# Side-chain requirements of a minibinder against a Paraburkholderia response regulator

The surface covered by the binder lay on a response regulator from Paraburkholderia and had two parts: a helix bearing small side chains, methionines and an arginine, and a neighbouring stretch containing prolines and acidic residues.

Target sequence: MREKSVRTKTVCVIDDELAIRQSTMAMARSLGYHAYAFACAEDFLTSGVPERIDCLVCDIQMSGMSGTALLSHMRTLGEVVPFIFVSGHVTAHDHLVISRYDAPLLEKPIEPDELAALLVTILGTP

Starting design: PPRPGETPEEREERKERLGRSVPRVAERLHRQLQRARASGASEEEIRELEEELLYFLVYYAEAL

The 64-residue binder laid two helices and an N-terminal loop across target residues 18–32 and 107–114. All structures and binding effects described here were computed, and none was measured. Each variant was made from, and compared with, the best design so far, termed the current lead. Residues belong to the binder unless assigned to the target.

## 1. p.Arg28Tyr + p.Leu29Glu + p.Phe56Asn

In the starting design, Arg28 touched target Ser30, Leu29 lay against target Ala26 and Ser30, and Phe56 covered target Ser23 and Met27. Computed binding fell sharply, and no reliable complex was predicted. Making two hydrophobic interface residues polar probably disrupted packing, although no mutation was tested alone.

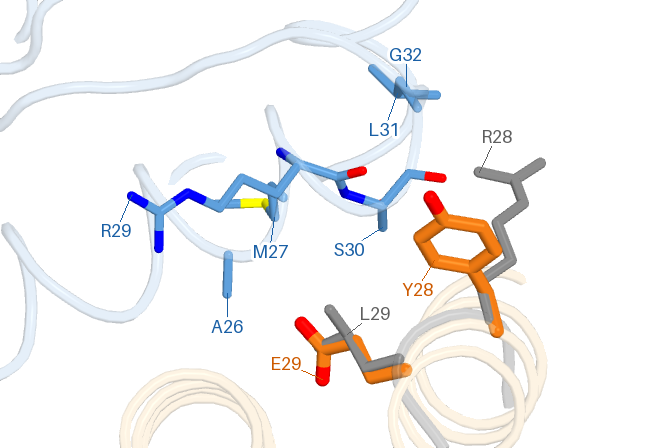
p.Arg28Tyr and p.Leu29Glu are overlaid on the earlier pose near target Ala26 and Ser30, with old side chains gray, new ones orange and target residues blue. Throughout, dashed lines are the polar contacts of just the one model drawn; the discussion ignores those that don't recur across predictions.

## 2. p.Val22Leu + p.Arg28Leu

Val22 rested on target Pro112, and Arg28 on target Ser30. With leucine at both positions, computed binding went far down. Each leucine kept its predecessor's partner, but Glu52 lost target Ala26 and Tyr60 lost target Pro112. Extra bulk at position 22 may have displaced the second helix.

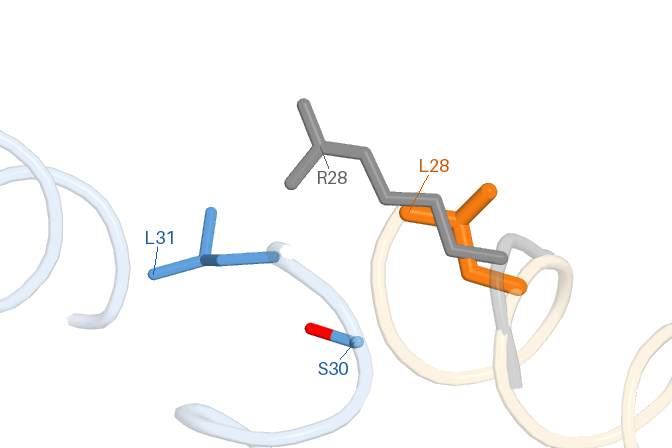
p.Arg28Leu is shown beside target Ser30 and Leu31.

## 3. p.Arg17Val + p.Arg28Lys + p.Glu52Arg

Arg17 and Glu52 formed salt bridges with target Glu111 and Arg29, respectively, while Arg28 touched target Ser30. A large drop in computed binding followed, and the binder could not be placed with confidence. Removing both charge pairs while setting an arginine opposite target Arg29 was a plausible cause.

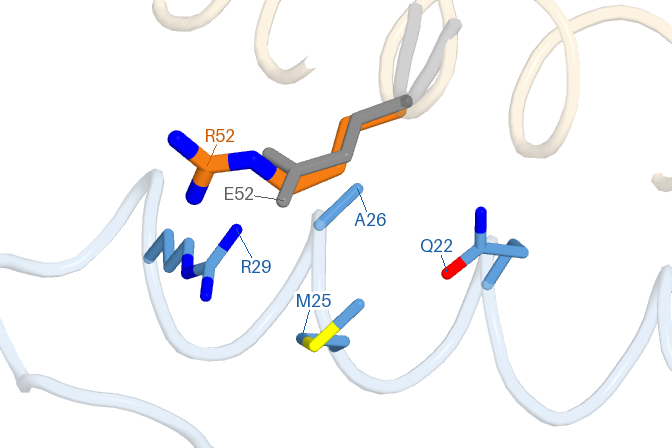
p.Glu52Arg is overlaid on the earlier pose near target Ala26 and Arg29.

## 4. p.Arg3Gln + p.Arg17Val + p.Ala63Thr

Arg3 bridged to target Glu107 and Glu111 and hydrogen-bonded to the target backbone. Arg17 also paired with target Glu111, and Ala63 touched target Pro109. Computed binding went down steeply. Gln3 and Thr63 lay against target Pro109, and Val17 against target Glu111. Ser21 gained a hydrogen bond to that glutamate, but this probably could not replace two positive charges at an acidic patch.

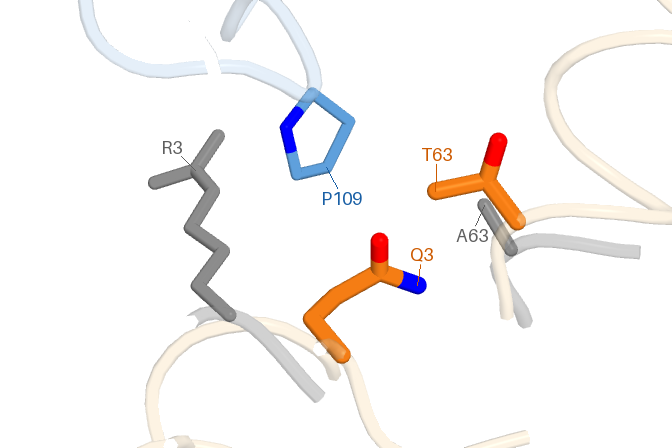
p.Arg3Gln and p.Ala63Thr appear near target Pro109, with the old binder overlaid on the new pose.

## 5. p.Arg3Asn + p.Arg28Ile + p.Tyr59Ile

Arg3 tied the loop to the acidic patch, Arg28 met target Ser30, and Tyr59 spanned target Ile20, Ser23 and Pro109. The mutations greatly lowered computed binding and left the binding mode uncertain. Loss of the loop's charge and of the tyrosine's reach may both have contributed.

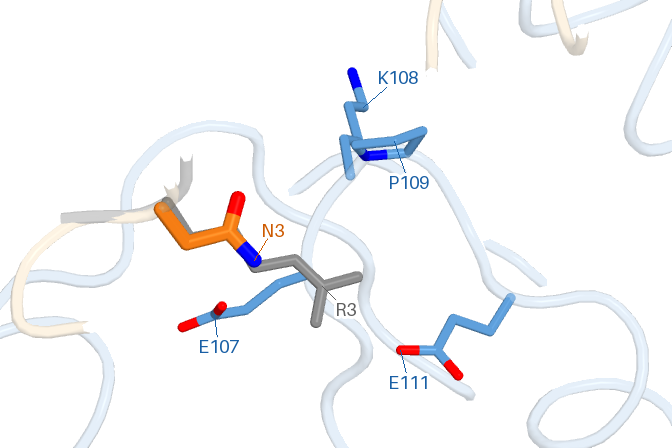
p.Arg3Asn is overlaid on the earlier pose near target Glu107, Pro109 and Glu111.

## 6. p.Arg28Asn

Only Arg28, on the first helix against target Ser30, was replaced. Computed binding went up, and this variant became the current lead. Asn28 kept the contact and added a hydrogen bond to the serine's backbone. Val25 now reached target Ser30, Leu29 reached target Arg29, and the Tyr55 backbone hydrogen-bonded to target Ser23. The short amide appeared to let the helices settle closer to the target.

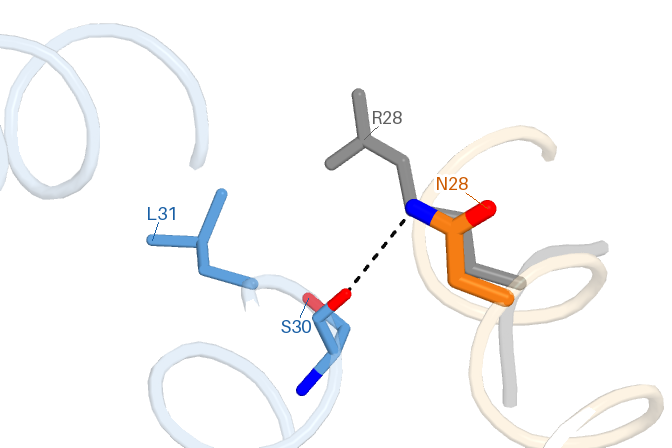
p.Arg28Asn is shown beside target Ser30 and Leu31.

## 7. p.Gln32Ser + p.Glu51Gln + p.Glu52Asp

Gln32 hydrogen-bonded to the backbone of target Arg29, and Glu51 grazed target Gln22. Glu52 lay across target Met25, Ala26 and Arg29, forming a salt bridge with the last. Computed binding declined. Ser32 had no stable partner, Gln51 remained peripheral, and Asp52 kept the bridge but packed only against target Ala26. The shorter side chains probably lacked reach, and the gains made with Asn28 at Val25, Leu29 and Tyr55 also disappeared.

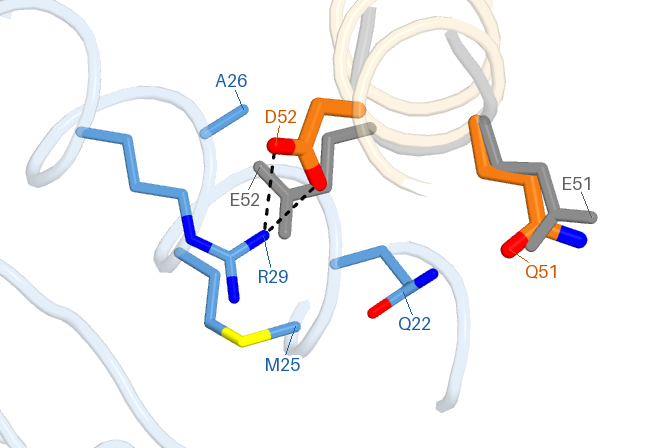
p.Glu52Asp and p.Glu51Gln appear with target Gln22, Met25, Ala26 and Arg29.

## 8. p.Glu13Ala

Glu13, on the first helix, made no persistent contact with the target. Computed binding was essentially unchanged, and the mutation was not retained. Ala13 likewise had no partner, consistent with a position outside the interface.

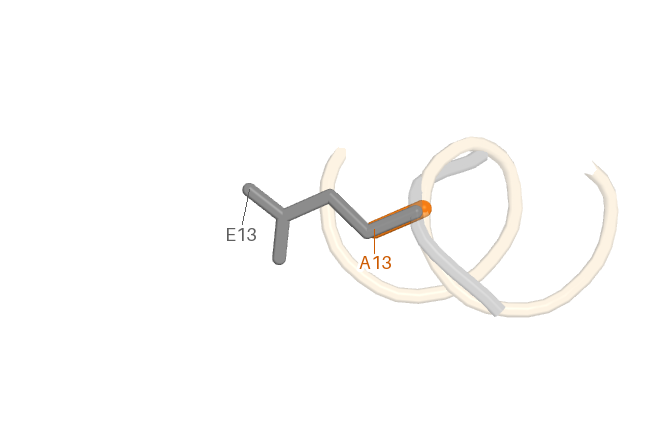
p.Glu13Ala is shown with no target residue near enough to draw.

## 9. p.Tyr59Asp + p.Tyr60Ile

Tyr59 contacted target Ile20, Ser23 and Pro109. Tyr60 lay against target Met27, Ile110 and Pro112 and hydrogen-bonded to that isoleucine's backbone. Replacing both brought computed binding down. Asp59 retained only target Ser23, now with a hydrogen bond, and Ile60 only target Pro112. The smaller residues seemed unable to join the two parts of the surface as the rings had.

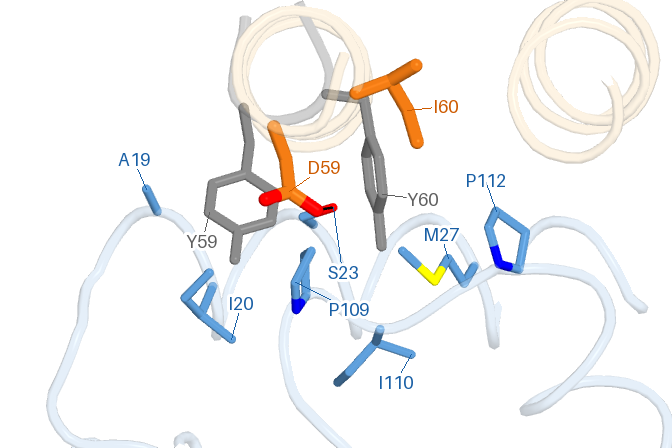
p.Tyr59Asp and p.Tyr60Ile appear among target Ile20, Ser23, Met27, Pro109 and Pro112.

## 10. p.Ser21Asn + p.Tyr59Gln

Ser21 sat against target Pro112, and Tyr59 between target Ile20, Ser23 and Pro109. Here computed binding dropped markedly. Asn21 additionally touched target Asp113, which lost its salt bridge to Arg24. Gln59 reached only target Ser23, and Ala63 parted from target Pro109. Crowding at position 21 and loss of the ring were both possible causes.

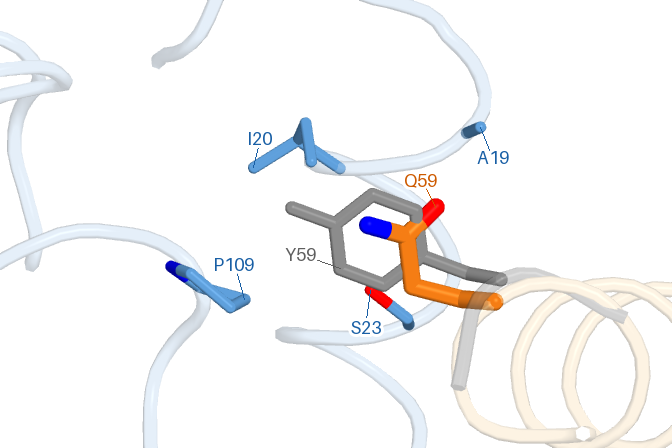
p.Tyr59Gln is shown with target Ala19, Ile20, Ser23 and Pro109.

## 11. p.Val25Ala + p.Asn28Ile

Val25 contacted target Met27, Ser30 and Pro112, while Asn28 hydrogen-bonded to the backbone of target Ser30. Computed binding fell far below that of the current lead, with no dependable arrangement of the complex. Alanine may have left a cavity, and an isoleucine side chain cannot donate a hydrogen bond.

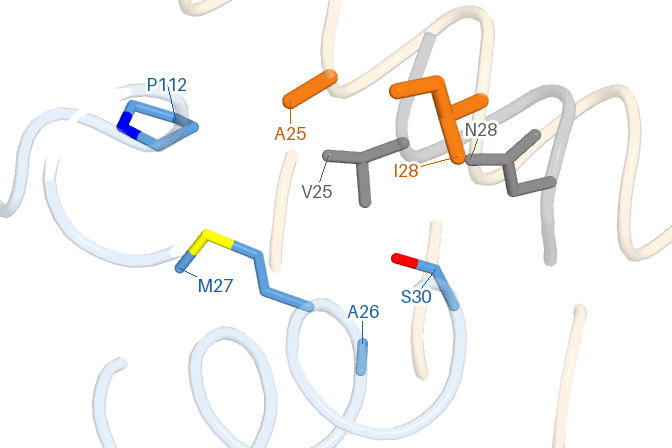
p.Val25Ala and p.Asn28Ile are overlaid on the earlier pose near target Met27, Ser30 and Pro112.

## 12. p.Tyr55Asp + p.Glu62Arg + p.Ala63Ile

On the second helix, Tyr55 covered target Leu18, Ala19 and Gln22, Glu62 had no regular partner, and Ala63 touched target Pro109. Computed binding rose, and all three mutations joined Asn28 in the current lead. Asp55 only brushed target Gln22, Arg62 remained unengaged, and Ile63 kept target Pro109. Ser21 gained target Asp113 and Tyr59 gained target Ala19, while Leu29 and Glu52 lost some packing. Isoleucine may have covered the proline better, but the contacts did not clearly explain the rise.

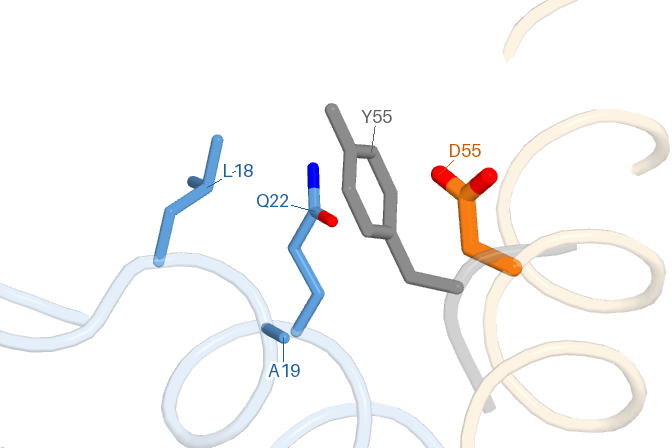
p.Tyr55Asp is shown beside target Leu18, Ala19 and Gln22.

## 13. p.Arg14Met + p.Val25Ile

Arg14 leaned on target Glu111, and Val25 on target Ser30 and Pro112. The pair of mutations sent computed binding sharply down. Both positions kept their partners, and Met14 added target Pro109, so the contacts left the decline unexplained. A tight steric limit at position 25 was one possibility.

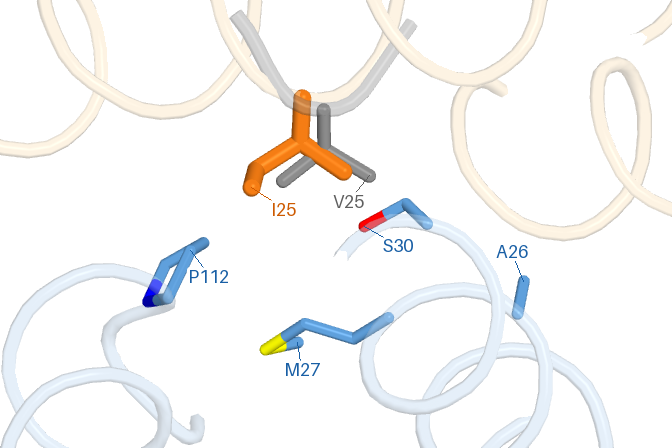
p.Val25Ile appears among target Ala26, Met27, Ser30 and Pro112.

## 14. p.Glu52Asp + p.Leu53Phe + p.Asp55Tyr

Glu52 touched target Ala26 and paired with target Arg29, Leu53 had no lasting target contact, and Asp55 skimmed target Gln22. Computed binding went down. Asp52 kept the salt bridge, Phe53 found no partner, and Tyr55 met target Leu18 and Gln22. Phe56 exchanged target Ser23 and Ala26 for target Pro112, suggesting an unfavourable shift of the second helix.

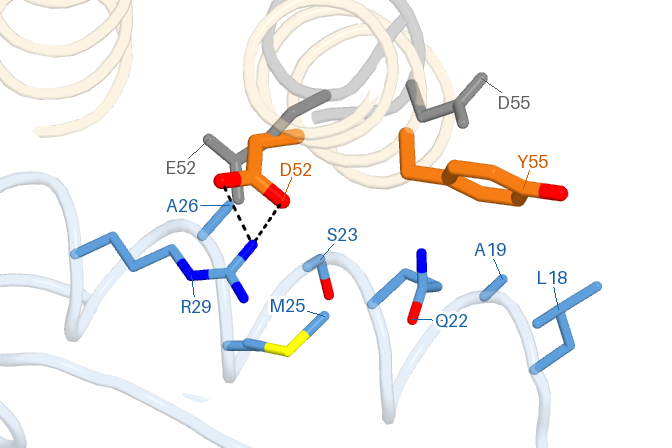
p.Glu52Asp and p.Asp55Tyr appear with target Leu18, Gln22, Ala26 and Arg29.

## 15. p.Arg17Lys

Arg17 formed a salt bridge with target Glu111. Computed binding held roughly level, so the current lead kept arginine. Lys17 touched the glutamate without bridging to it, Arg3 and Arg14 lost their contacts with it, and Ser21 gained a hydrogen bond to it. The acidic patch apparently tolerated rearrangement when positive charge was preserved.

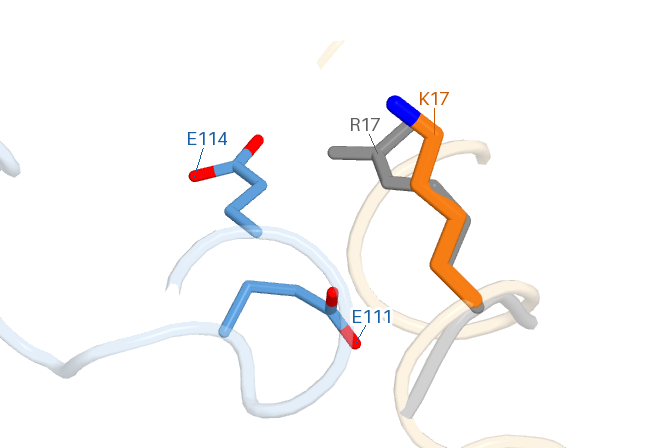
p.Arg17Lys is shown near target Glu111 and Glu114.

## 16. p.Arg14Phe + p.Glu52Ile

Arg14 rested against target Glu111, while Glu52 touched target Ala26 and bridged to target Arg29. An increase in computed binding carried both mutations into the current lead. Phe14 covered target Pro109 and Glu111, and Ile52 lay across target Met25, Ala26 and Arg29. Arg3 and Arg17 now bridged to target Glu114 in place of target Glu111. Broader nonpolar packing probably outweighed the lost charge pair at position 52, although neither mutation could be credited separately.

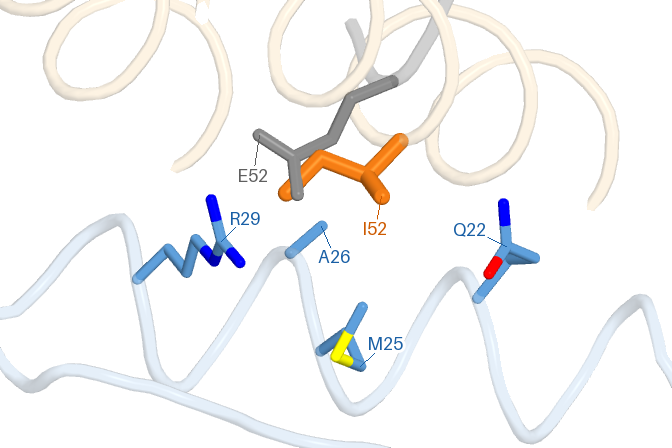
p.Glu52Ile appears with target Gln22, Met25, Ala26 and Arg29.

## 17. p.Ser21Gln + p.Arg24Phe + p.Asn28Asp

Ser21 hydrogen-bonded to target Glu111 and touched target Pro112 and Asp113. Arg24 paired with target Asp113, and Asn28 lay against target Ser30. Computed binding went down substantially, and no trustworthy complex emerged. Added bulk at position 21, the lost salt bridge and a new negative charge at position 28 could each have contributed.

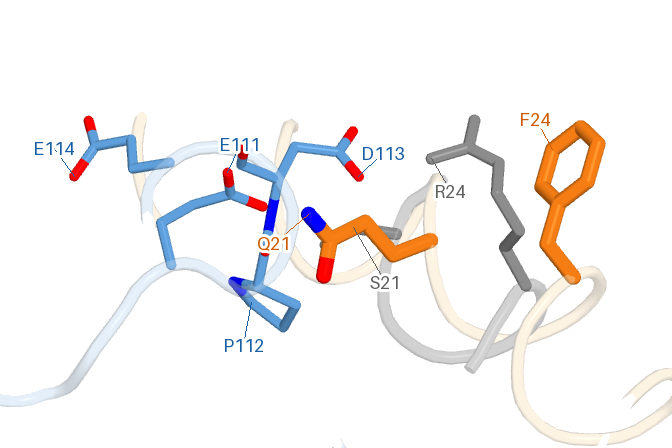
p.Ser21Gln and p.Arg24Phe are overlaid on the earlier pose near target Glu111, Pro112 and Asp113.

## The resulting design and the target's preferences

Variant 16 was the best overall, with a confidently predicted interface and computed binding far above that of the starting design. It carried p.Arg14Phe + p.Arg28Asn + p.Glu52Ile + p.Tyr55Asp + p.Glu62Arg + p.Ala63Ile.

Final sequence: PPRPGETPEEREEFKERLGRSVPRVAENLHRQLQRARASGASEEEIRELEEILLDFLVYYARIL

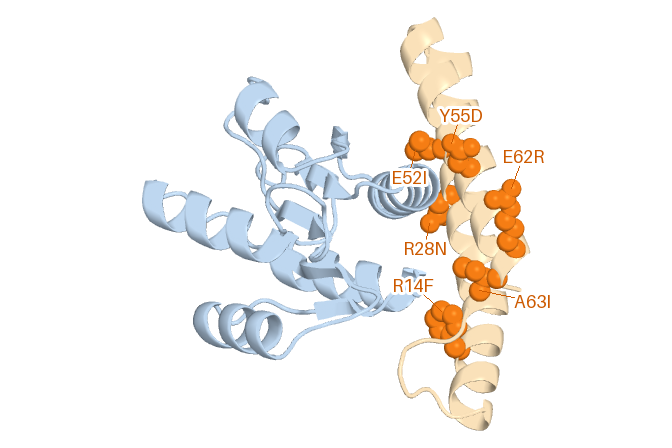
The final complex is shown with the target pale blue, the binder pale orange and side chains differing from the start as orange spheres.

The predictions favoured a hydrophobic centre, with Val25, Leu29 and Phe56 on the target helix and the rings of Tyr59 and Tyr60 linking that helix to target Pro109 and Pro112. Around it, nonpolar Phe14, Ile52 and Ile63 each arrived in a favourable combination, and Glu48 supplied the salt bridge to target Arg29 in the final model. The acidic patch appeared to prefer positive side chains at positions 3, 17 and 24, with a small polar residue at 21. The short, neutral amide at 28 was the only gain isolated by a single mutation, although its hydrogen bond did not persist in the final model.

The predictions disfavoured variants that removed the central aromatic rings or the positive charges at 3, 17 and 24, enlarged Ser21 or Val22, resized Val25, placed hydrophobic or acidic residues at 28, or put arginine or aspartate at 52. Each of these changes was made alongside others, so their individual costs remained inferences.